# Side-chain recognition between a minibinder and a DUF4325 protein

The target was a DUF4325 domain-containing protein from Alphaproteobacteria: MTTSINIARDYTPYPGGRYPEDGKGNGTTFREKFLLPIIREGKTADVVLDGAAGYPSSFLDEAFAGLVRNEGFTPEQVLAAFHFVATQPGFGRFILLVEDFIRKASPEGARTRGH

The starting binder had 64 residues: PNFEEMTEEEFRELLEREFRKAIEYVREEYPGSERIKESMIEDYRENYDDMLEEFLRRRRERAQ

The predicted pose of the binder on its target:
């Protein structure tokens, strides 16, 4: 059984920011509450992007590329665990952005610091 | 909603309504700096503009 995560319905229609101090819809809180429980147990999920006002790049980067940087998963593990779904006009571009962020991430402690 | 059955006017009204709700929510509920909030609002504005452009493109293709 594949889990379905609808960001707008299950978390917030107004994602934004990286860290809890940025606001309730930040990427760190989303990663920890919704993504970590899935990927740590070797499960998969569909991630439905429709319904939100949009996805600031910092949110997508922190939520999903943070699995690579902060939690030590490989880009391949993250991309295998999460299957992005977007049907609303114009939302397909967010899939491209988030997959690019995941593929370009490297574990922290290598030589780079994220903001 | 079924975007394929909406008129352009209905879609524009939907986007305008949703954008106003988003602005209000960010301004009232997000505790972050004004810079972060302004950036979020601008990102949402760009998204709604992109949605309208793609909606119109899809309608033109269906009309052919």
């Amino acid at each position: 059984m594949t889990t379905s995560i609808n960001i707008a319905r299950d978390y917030t229609p107004y994602p934004g920011g990286r860290y809890p101090e940025d606001g309730k819809g930040n990427g760190t809180t989303f990663r920890e509450k919704f993504l970590l429980p899935i990927i740590r147990e070797g499960k998969t999920a569909d991630v439905v992007l429709d319904g939100a006002a949009g996805y600031p790049s910092s949110f997508l980067d922190e939520a999903f590329a943070g699995l690579v940087r902060n939690e030590g998963f490989t880009p391949e593990q993250v991309l295998a665990a999460f299957h992005f779904v977007a049907t609303q006009p114009g939302f397909g571009r967010f899939i491209l952005l988030v997959e690019d962020f995941i593929r370009k991430a490297s574990p922290e402690g290598a030589r780079t610091r994220g903001h | 909603p079924n975007f394929e059955e909406m008129t352009e006017e209905e879609f524009r009204e939907l986007l305008e309504r949703e954008f106003r709700k988003a602005i209000e929510y960010v301004r009232e509920e997000y505790p972050g700096s004004e810079r972060i909030k302004e950036s979020m609002i601008e990102d949402y504005r760009e998204n709604y503009d992109d949605m309208l452009e793609e909606f119109l493109r899809r309608r033109r293709e269906r009309a052919q």

The target site consisted mostly of glycine-rich loops, spanning Tyr14 to Gly17, Asp22 to Asn26, Ala52 to Pro56 and Thr87 to Gly90, beside a helix bearing Phe91, Arg93 and Phe94. The binder met it chiefly through its second helix, with further contacts from its first helix and loops.

All structures and binding effects here were computed, and none of the binders was made or assayed. Each mutant was compared with the parent sequence, the best design up to that point.

## Met51Gln

Met51, in the binder's second helix, lay against target Pro89 and Phe91. Replacing it with glutamine left predicted affinity essentially unchanged, and the parent sequence was retained. Gln51 kept both contacts and hydrogen-bonded to target Gln88. Losses elsewhere, including the bond from binder Tyr30 to the backbone of target Tyr14, may have offset this addition.

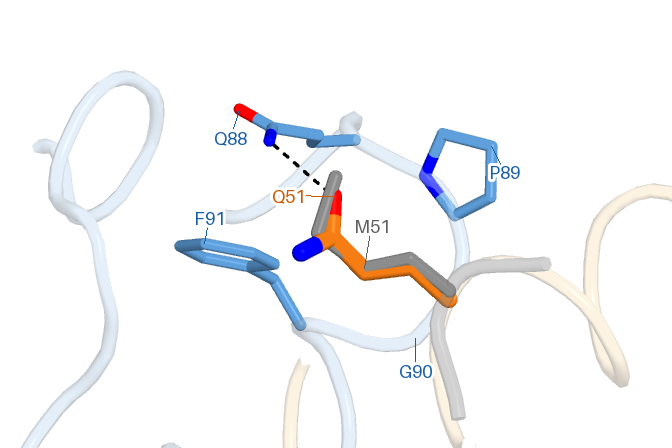
Met51Gln beside target Gln88, Pro89, Gly90 and Phe91, with the old side chain gray, the new one orange and target residues blue. Throughout, dashed lines are the polar contacts of just the one model drawn; the discussion ignores those that don't recur across predictions.

## Phe3Glu

Glutamate replaced Phe3, a binder loop residue that rested on target Gln88 and Pro89. Predicted affinity decreased, and the mutation was dropped. Glu3 reached only Pro89, and binder Arg58 lost its hydrogen bond to the backbone of target Thr87. An aromatic ring probably covered this proline-bearing loop better than a carboxylate, which prefers to stay hydrated.

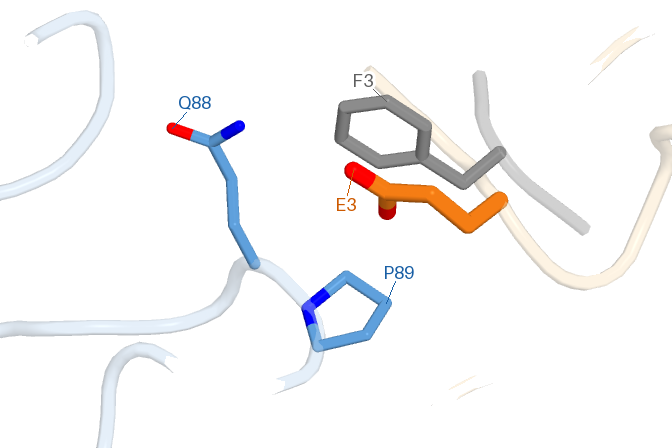
Phe3Glu beside target Gln88 and Pro89.

## Asp50Ala

Asp50 of the binder's second helix, which formed a salt bridge with target Arg93, was shortened to alanine. The calculation favored this mutant, which became the parent sequence. Ala50 made a packing contact with Arg93. An exposed salt bridge may barely repay the cost of desolvating its charges, and alanine's greater helix propensity could have tipped the balance.

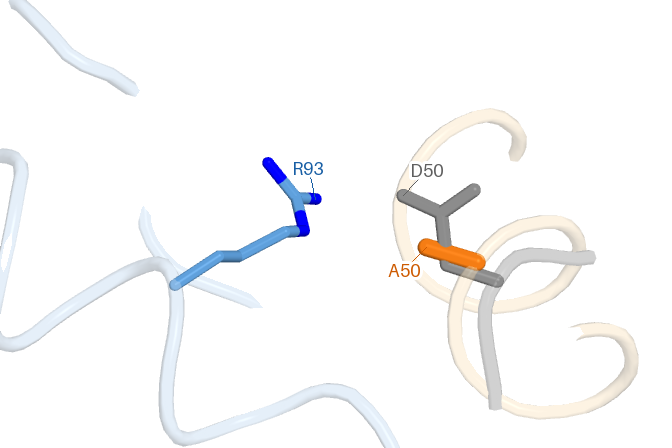
Asp50Ala beside target Arg93.

## Asp43Ala

On the same helix, alanine replaced binder Asp43, which lay against target Pro56. Predicted affinity increased, and the mutation was carried forward. Ala43 still touched Pro56, plausibly offering the nonpolar ring a better partner while stabilizing the helix. Other contacts shifted: binder Tyr30 exchanged a backbone hydrogen bond at target Tyr14 for one at Gly16, and binder Glu29 lost a salt bridge with target Lys24.

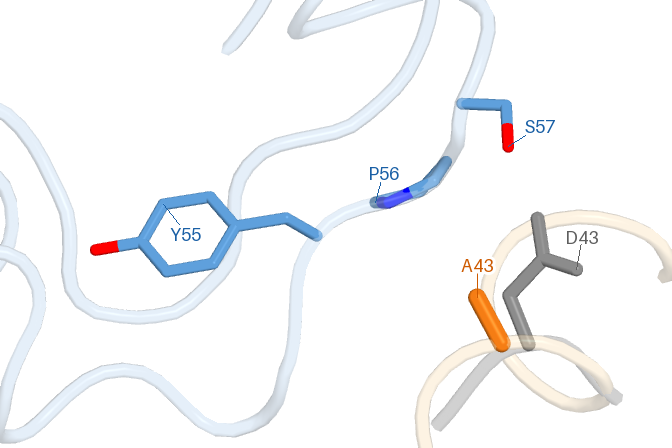
Asp43Ala beside target Tyr55, Pro56 and Ser57.

## Arg35Gln and Asn47Asp

This mutant combined Arg35Gln and Asn47Asp in the binder's second helix. Arg35 had no persistent target contact, whereas Asn47 hydrogen-bonded to the backbone of target Ala53 and touched Gly54, Phe91 and Phe94. Predicted affinity decreased sharply, and neither mutation was kept.

Gln35 remained unengaged. Asp47 gained a salt bridge with target Arg93 and a backbone hydrogen bond at Tyr55, but lost Ala53 and Phe91. Aspartate lacks asparagine's hydrogen-bond donor, and burying its charge beside aromatic rings was probably costly, although an effect of Arg35Gln could not be excluded.

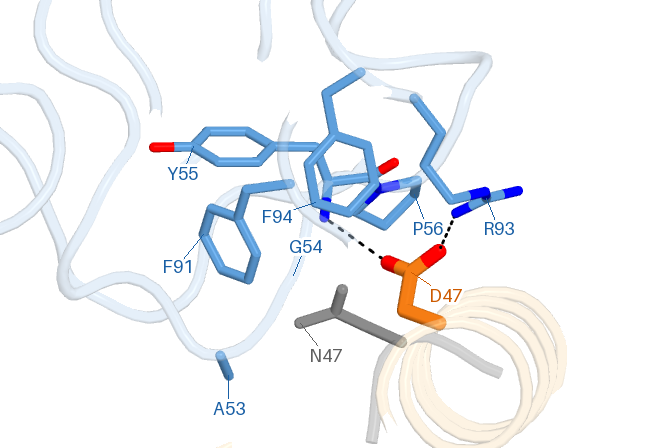
Asn47Asp among target Ala53 to Pro56, Phe91, Arg93 and Phe94.

## Glu54Asp

Binder Glu54, which met target Pro89 and Gly90 from the second helix, was changed to aspartate. The mutant was favored by the calculation and adopted as the parent sequence. Asp54 kept both contacts and hydrogen-bonded to the Gly90 backbone. Binder Phe11 and Phe55 now touched target Pro89, and binder Arg58 bonded to the backbone of target Thr87, suggesting that a shorter side chain let this loop sit closer.

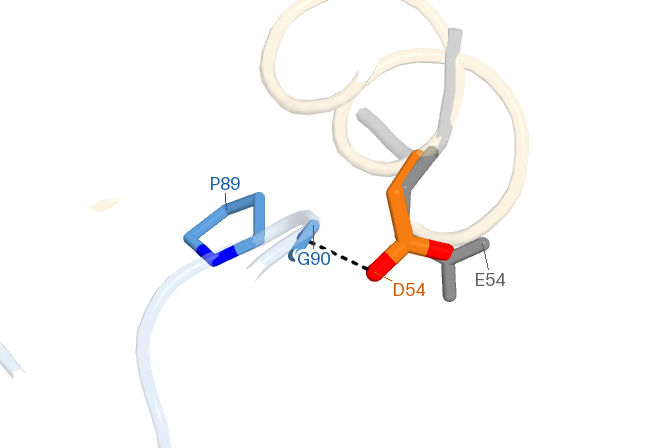
Glu54Asp beside target Pro89 and Gly90.

## Arg59Lys

Lysine replaced Arg59, which lay late in the binder's second helix without a lasting target contact. The calculation showed no clear preference, so arginine stayed. Lys59 likewise found no partner, consistent with a charge-conserving exchange outside the interface.

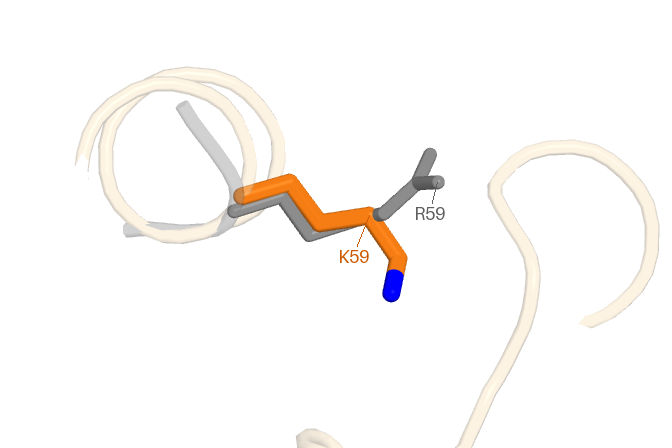
Arg59Lys, with no target residue near enough to be drawn.

## Leu14Trp and Met51Gln

Leu14Trp, in the binder's first helix, was paired with Met51Gln. Leu14 had no regular target contact, while Met51 lay on target Pro89 and Phe91. Predicted affinity increased, and both mutations entered the parent sequence.

Trp14 only grazed target Gln88, while Gln51 hydrogen-bonded to it and preserved methionine's packing. Binder Asn47 also gained a hydrogen bond to target Arg93. Met51Gln alone had been neutral, which hinted at a role for tryptophan or the combination, but that earlier comparison used a different parent sequence.

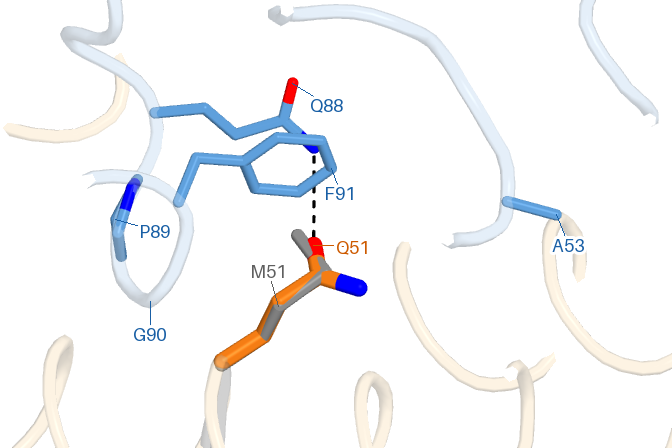
Met51Gln beside target Ala53 and Gln88 to Phe91.

## Pro31Ser

Binder Pro31, a loop residue that just brushed target Gly23, was mutated to serine. Predicted affinity held steady, and proline was retained. Ser31 made no persistent target contact, so the original light touch probably contributed little.

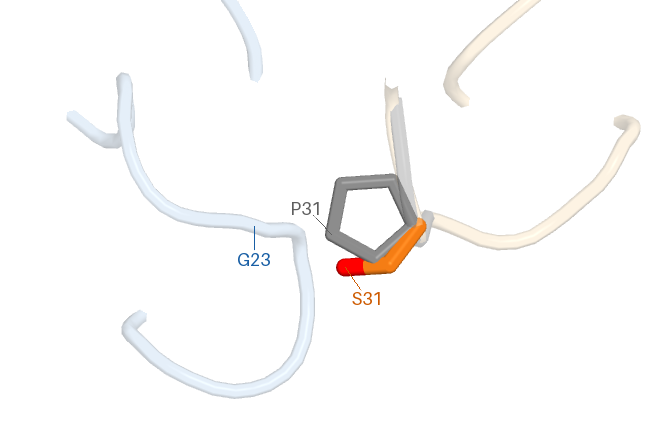
Pro31Ser beside target Gly23.

## Ser39Ile

Isoleucine was placed at Ser39 of the binder's second helix, which had only glancing contact with target Pro56. The mutation was neither favored nor disfavored by the calculation and was set aside. Ile39 was equally marginal, its added nonpolar surface apparently finding little to cover.

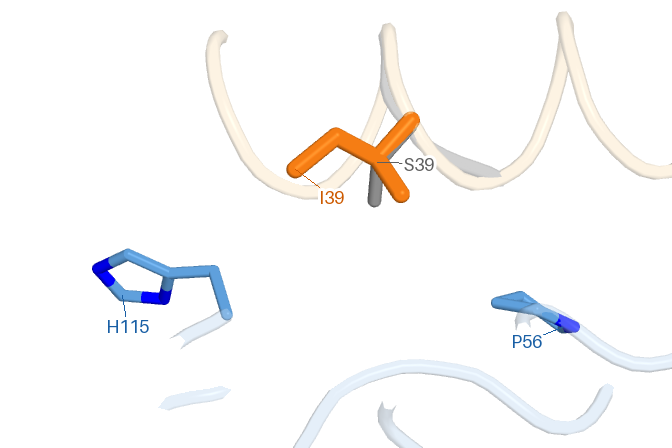
Ser39Ile with target Pro56 and His115.

## Tyr30Asn

Binder loop residue Tyr30 hydrogen-bonded to the target backbone at Gly16, Asp22 and Gly25 and lay against Asp22 and Gly23. With asparagine in its place, predicted affinity was about the same, and the parent sequence stood. Asn30 kept only the Asp22 backbone bond, while binder Pro31 settled against target Gly23. The contacts did not explain why so much could be lost without penalty.

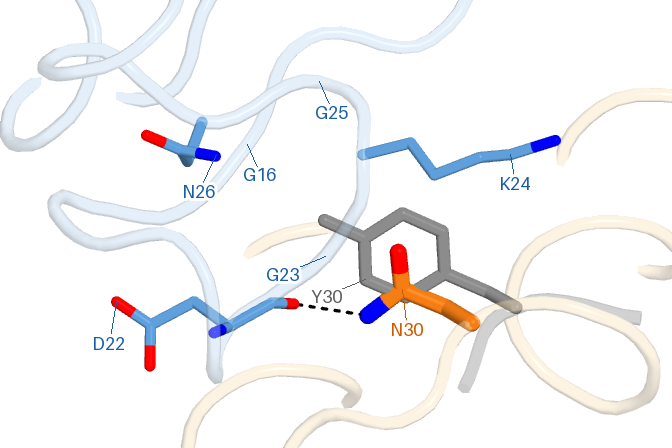
Tyr30Asn beside target Gly16 and Asp22 to Asn26.

## Asp54Val

Valine replaced binder Asp54, which touched target Pro89 and Gly90 and bonded to the Gly90 backbone. The calculation rated the two about equally, and aspartate remained. Val54 preserved the packing without the hydrogen bond. The earlier advantage of aspartate over glutamate therefore seemed to reflect compactness more than that bond.

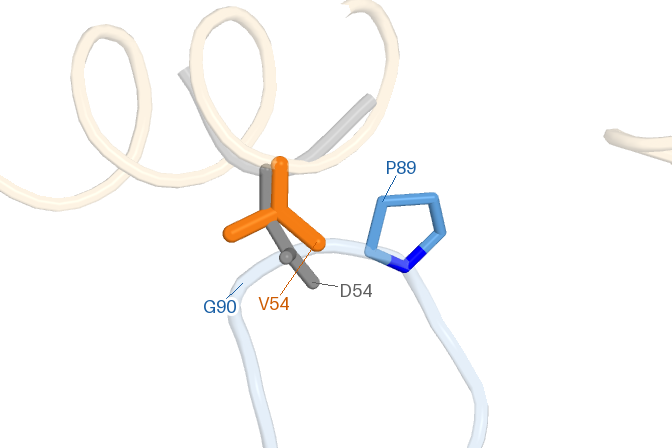
Asp54Val beside target Pro89 and Gly90.

## Ile36His

Ile36, early in the binder's second helix, rested on target Gly17 and Asp22. Its mutation to histidine made no appreciable difference to predicted affinity and was not kept. His36 traded this packing for a hydrogen bond to the Asp22 backbone, while binder Tyr30 and Pro31 rearranged their contacts. Gains and losses may have cancelled.

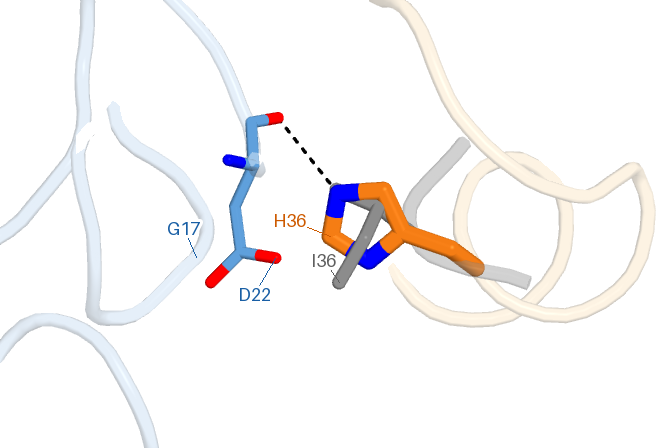
Ile36His beside target Gly17 and Asp22.

## Tyr44Leu

Leucine was substituted for Tyr44, which projected from the binder's second helix onto target Tyr14, Ala53 and Gly54 and hydrogen-bonded to the backbone of Tyr14 and Pro15. The mutant was disfavored by the calculation and discarded. Leu44 touched only Ala53, and binder Asn47 lost contact with target Gly54 and Phe91. The smaller, branched side chain apparently could not span the two target loops.

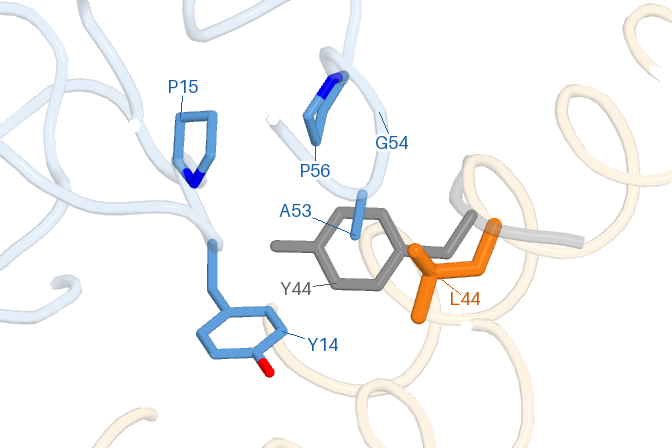
Tyr44Leu among target Tyr14, Pro15, Ala53, Gly54 and Pro56.

## Ile36Phe

Binder Ile36, in contact with target Gly17 and Asp22, was enlarged to phenylalanine. Predicted affinity scarcely moved, and isoleucine was retained. Phe36 covered the same residues. Together with the histidine result, this suggested a position tolerant of different shapes and polarities.

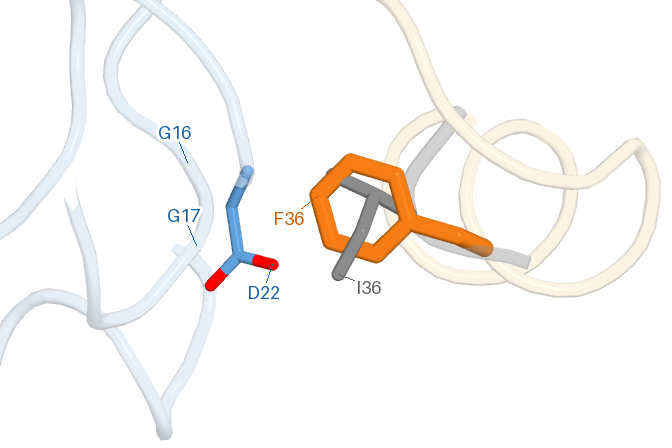
Ile36Phe beside target Gly16, Gly17 and Asp22.

## Tyr44Phe

Tyr44Phe removed the hydroxyl from the binder residue that bonded to the backbone of target Tyr14 and Pro15 and touched Tyr14, Ala53 and Gly54. The calculation was largely indifferent, and tyrosine stayed. Phe44 lost the hydrogen bonds but lay against target Tyr14, Pro15, Ala53 and Gly54. Set beside the leucine mutant, this implied that the aromatic ring mattered more than its hydroxyl.

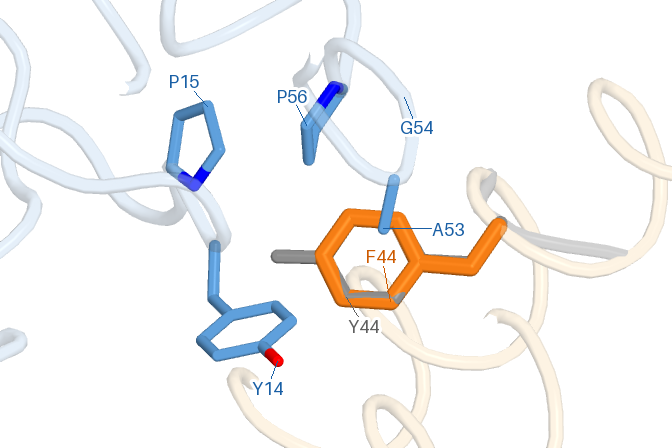
Tyr44Phe among target Tyr14, Pro15, Ala53, Gly54 and Pro56.

## The resulting binder

The best design carried Leu14Trp, Asp43Ala, Asp50Ala, Met51Gln and Glu54Asp: PNFEEMTEEEFREWLEREFRKAIEYVREEYPGSERIKESMIEAYRENYDAQLEDFLRRRRERAQ

The calculation favored it greatly over the starting binder, and its interface was modelled with confidence.

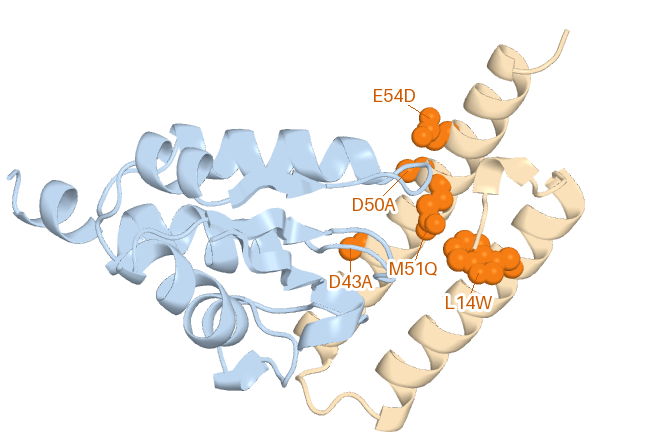
The final complex, with the target pale blue, the binder pale orange and side chains that differ from the start as orange spheres.

## What the predictions favored at this site

The predictions favored aromatic rings against the target's loops: tyrosine or phenylalanine at binder position 44, between target Tyr14 and Ala53, and phenylalanine at position 3, over target Gln88 and Pro89. Along the binder's second helix they preferred compact residues, with alanine at 43 and 50, facing target Pro56 and Arg93, and aspartate or valine at 54, facing Pro89 and Gly90. Binder Trp14 and Gln51 were favored as a pair. A neutral amide at 47 appeared worth preserving, though that evidence came from a double mutant.

Binder positions 30, 31, 36, 39 and 59 tolerated the substitutions tried without predicted gain. The choices to avoid, by the calculation, were glutamate at 3 or 54, aspartate at 43 or 50, leucine at 44 and especially Asp47 together with Gln35. Overall, the modelled site seemed to reward close fit more reliably than added hydrogen bonds or a salt bridge to target Arg93.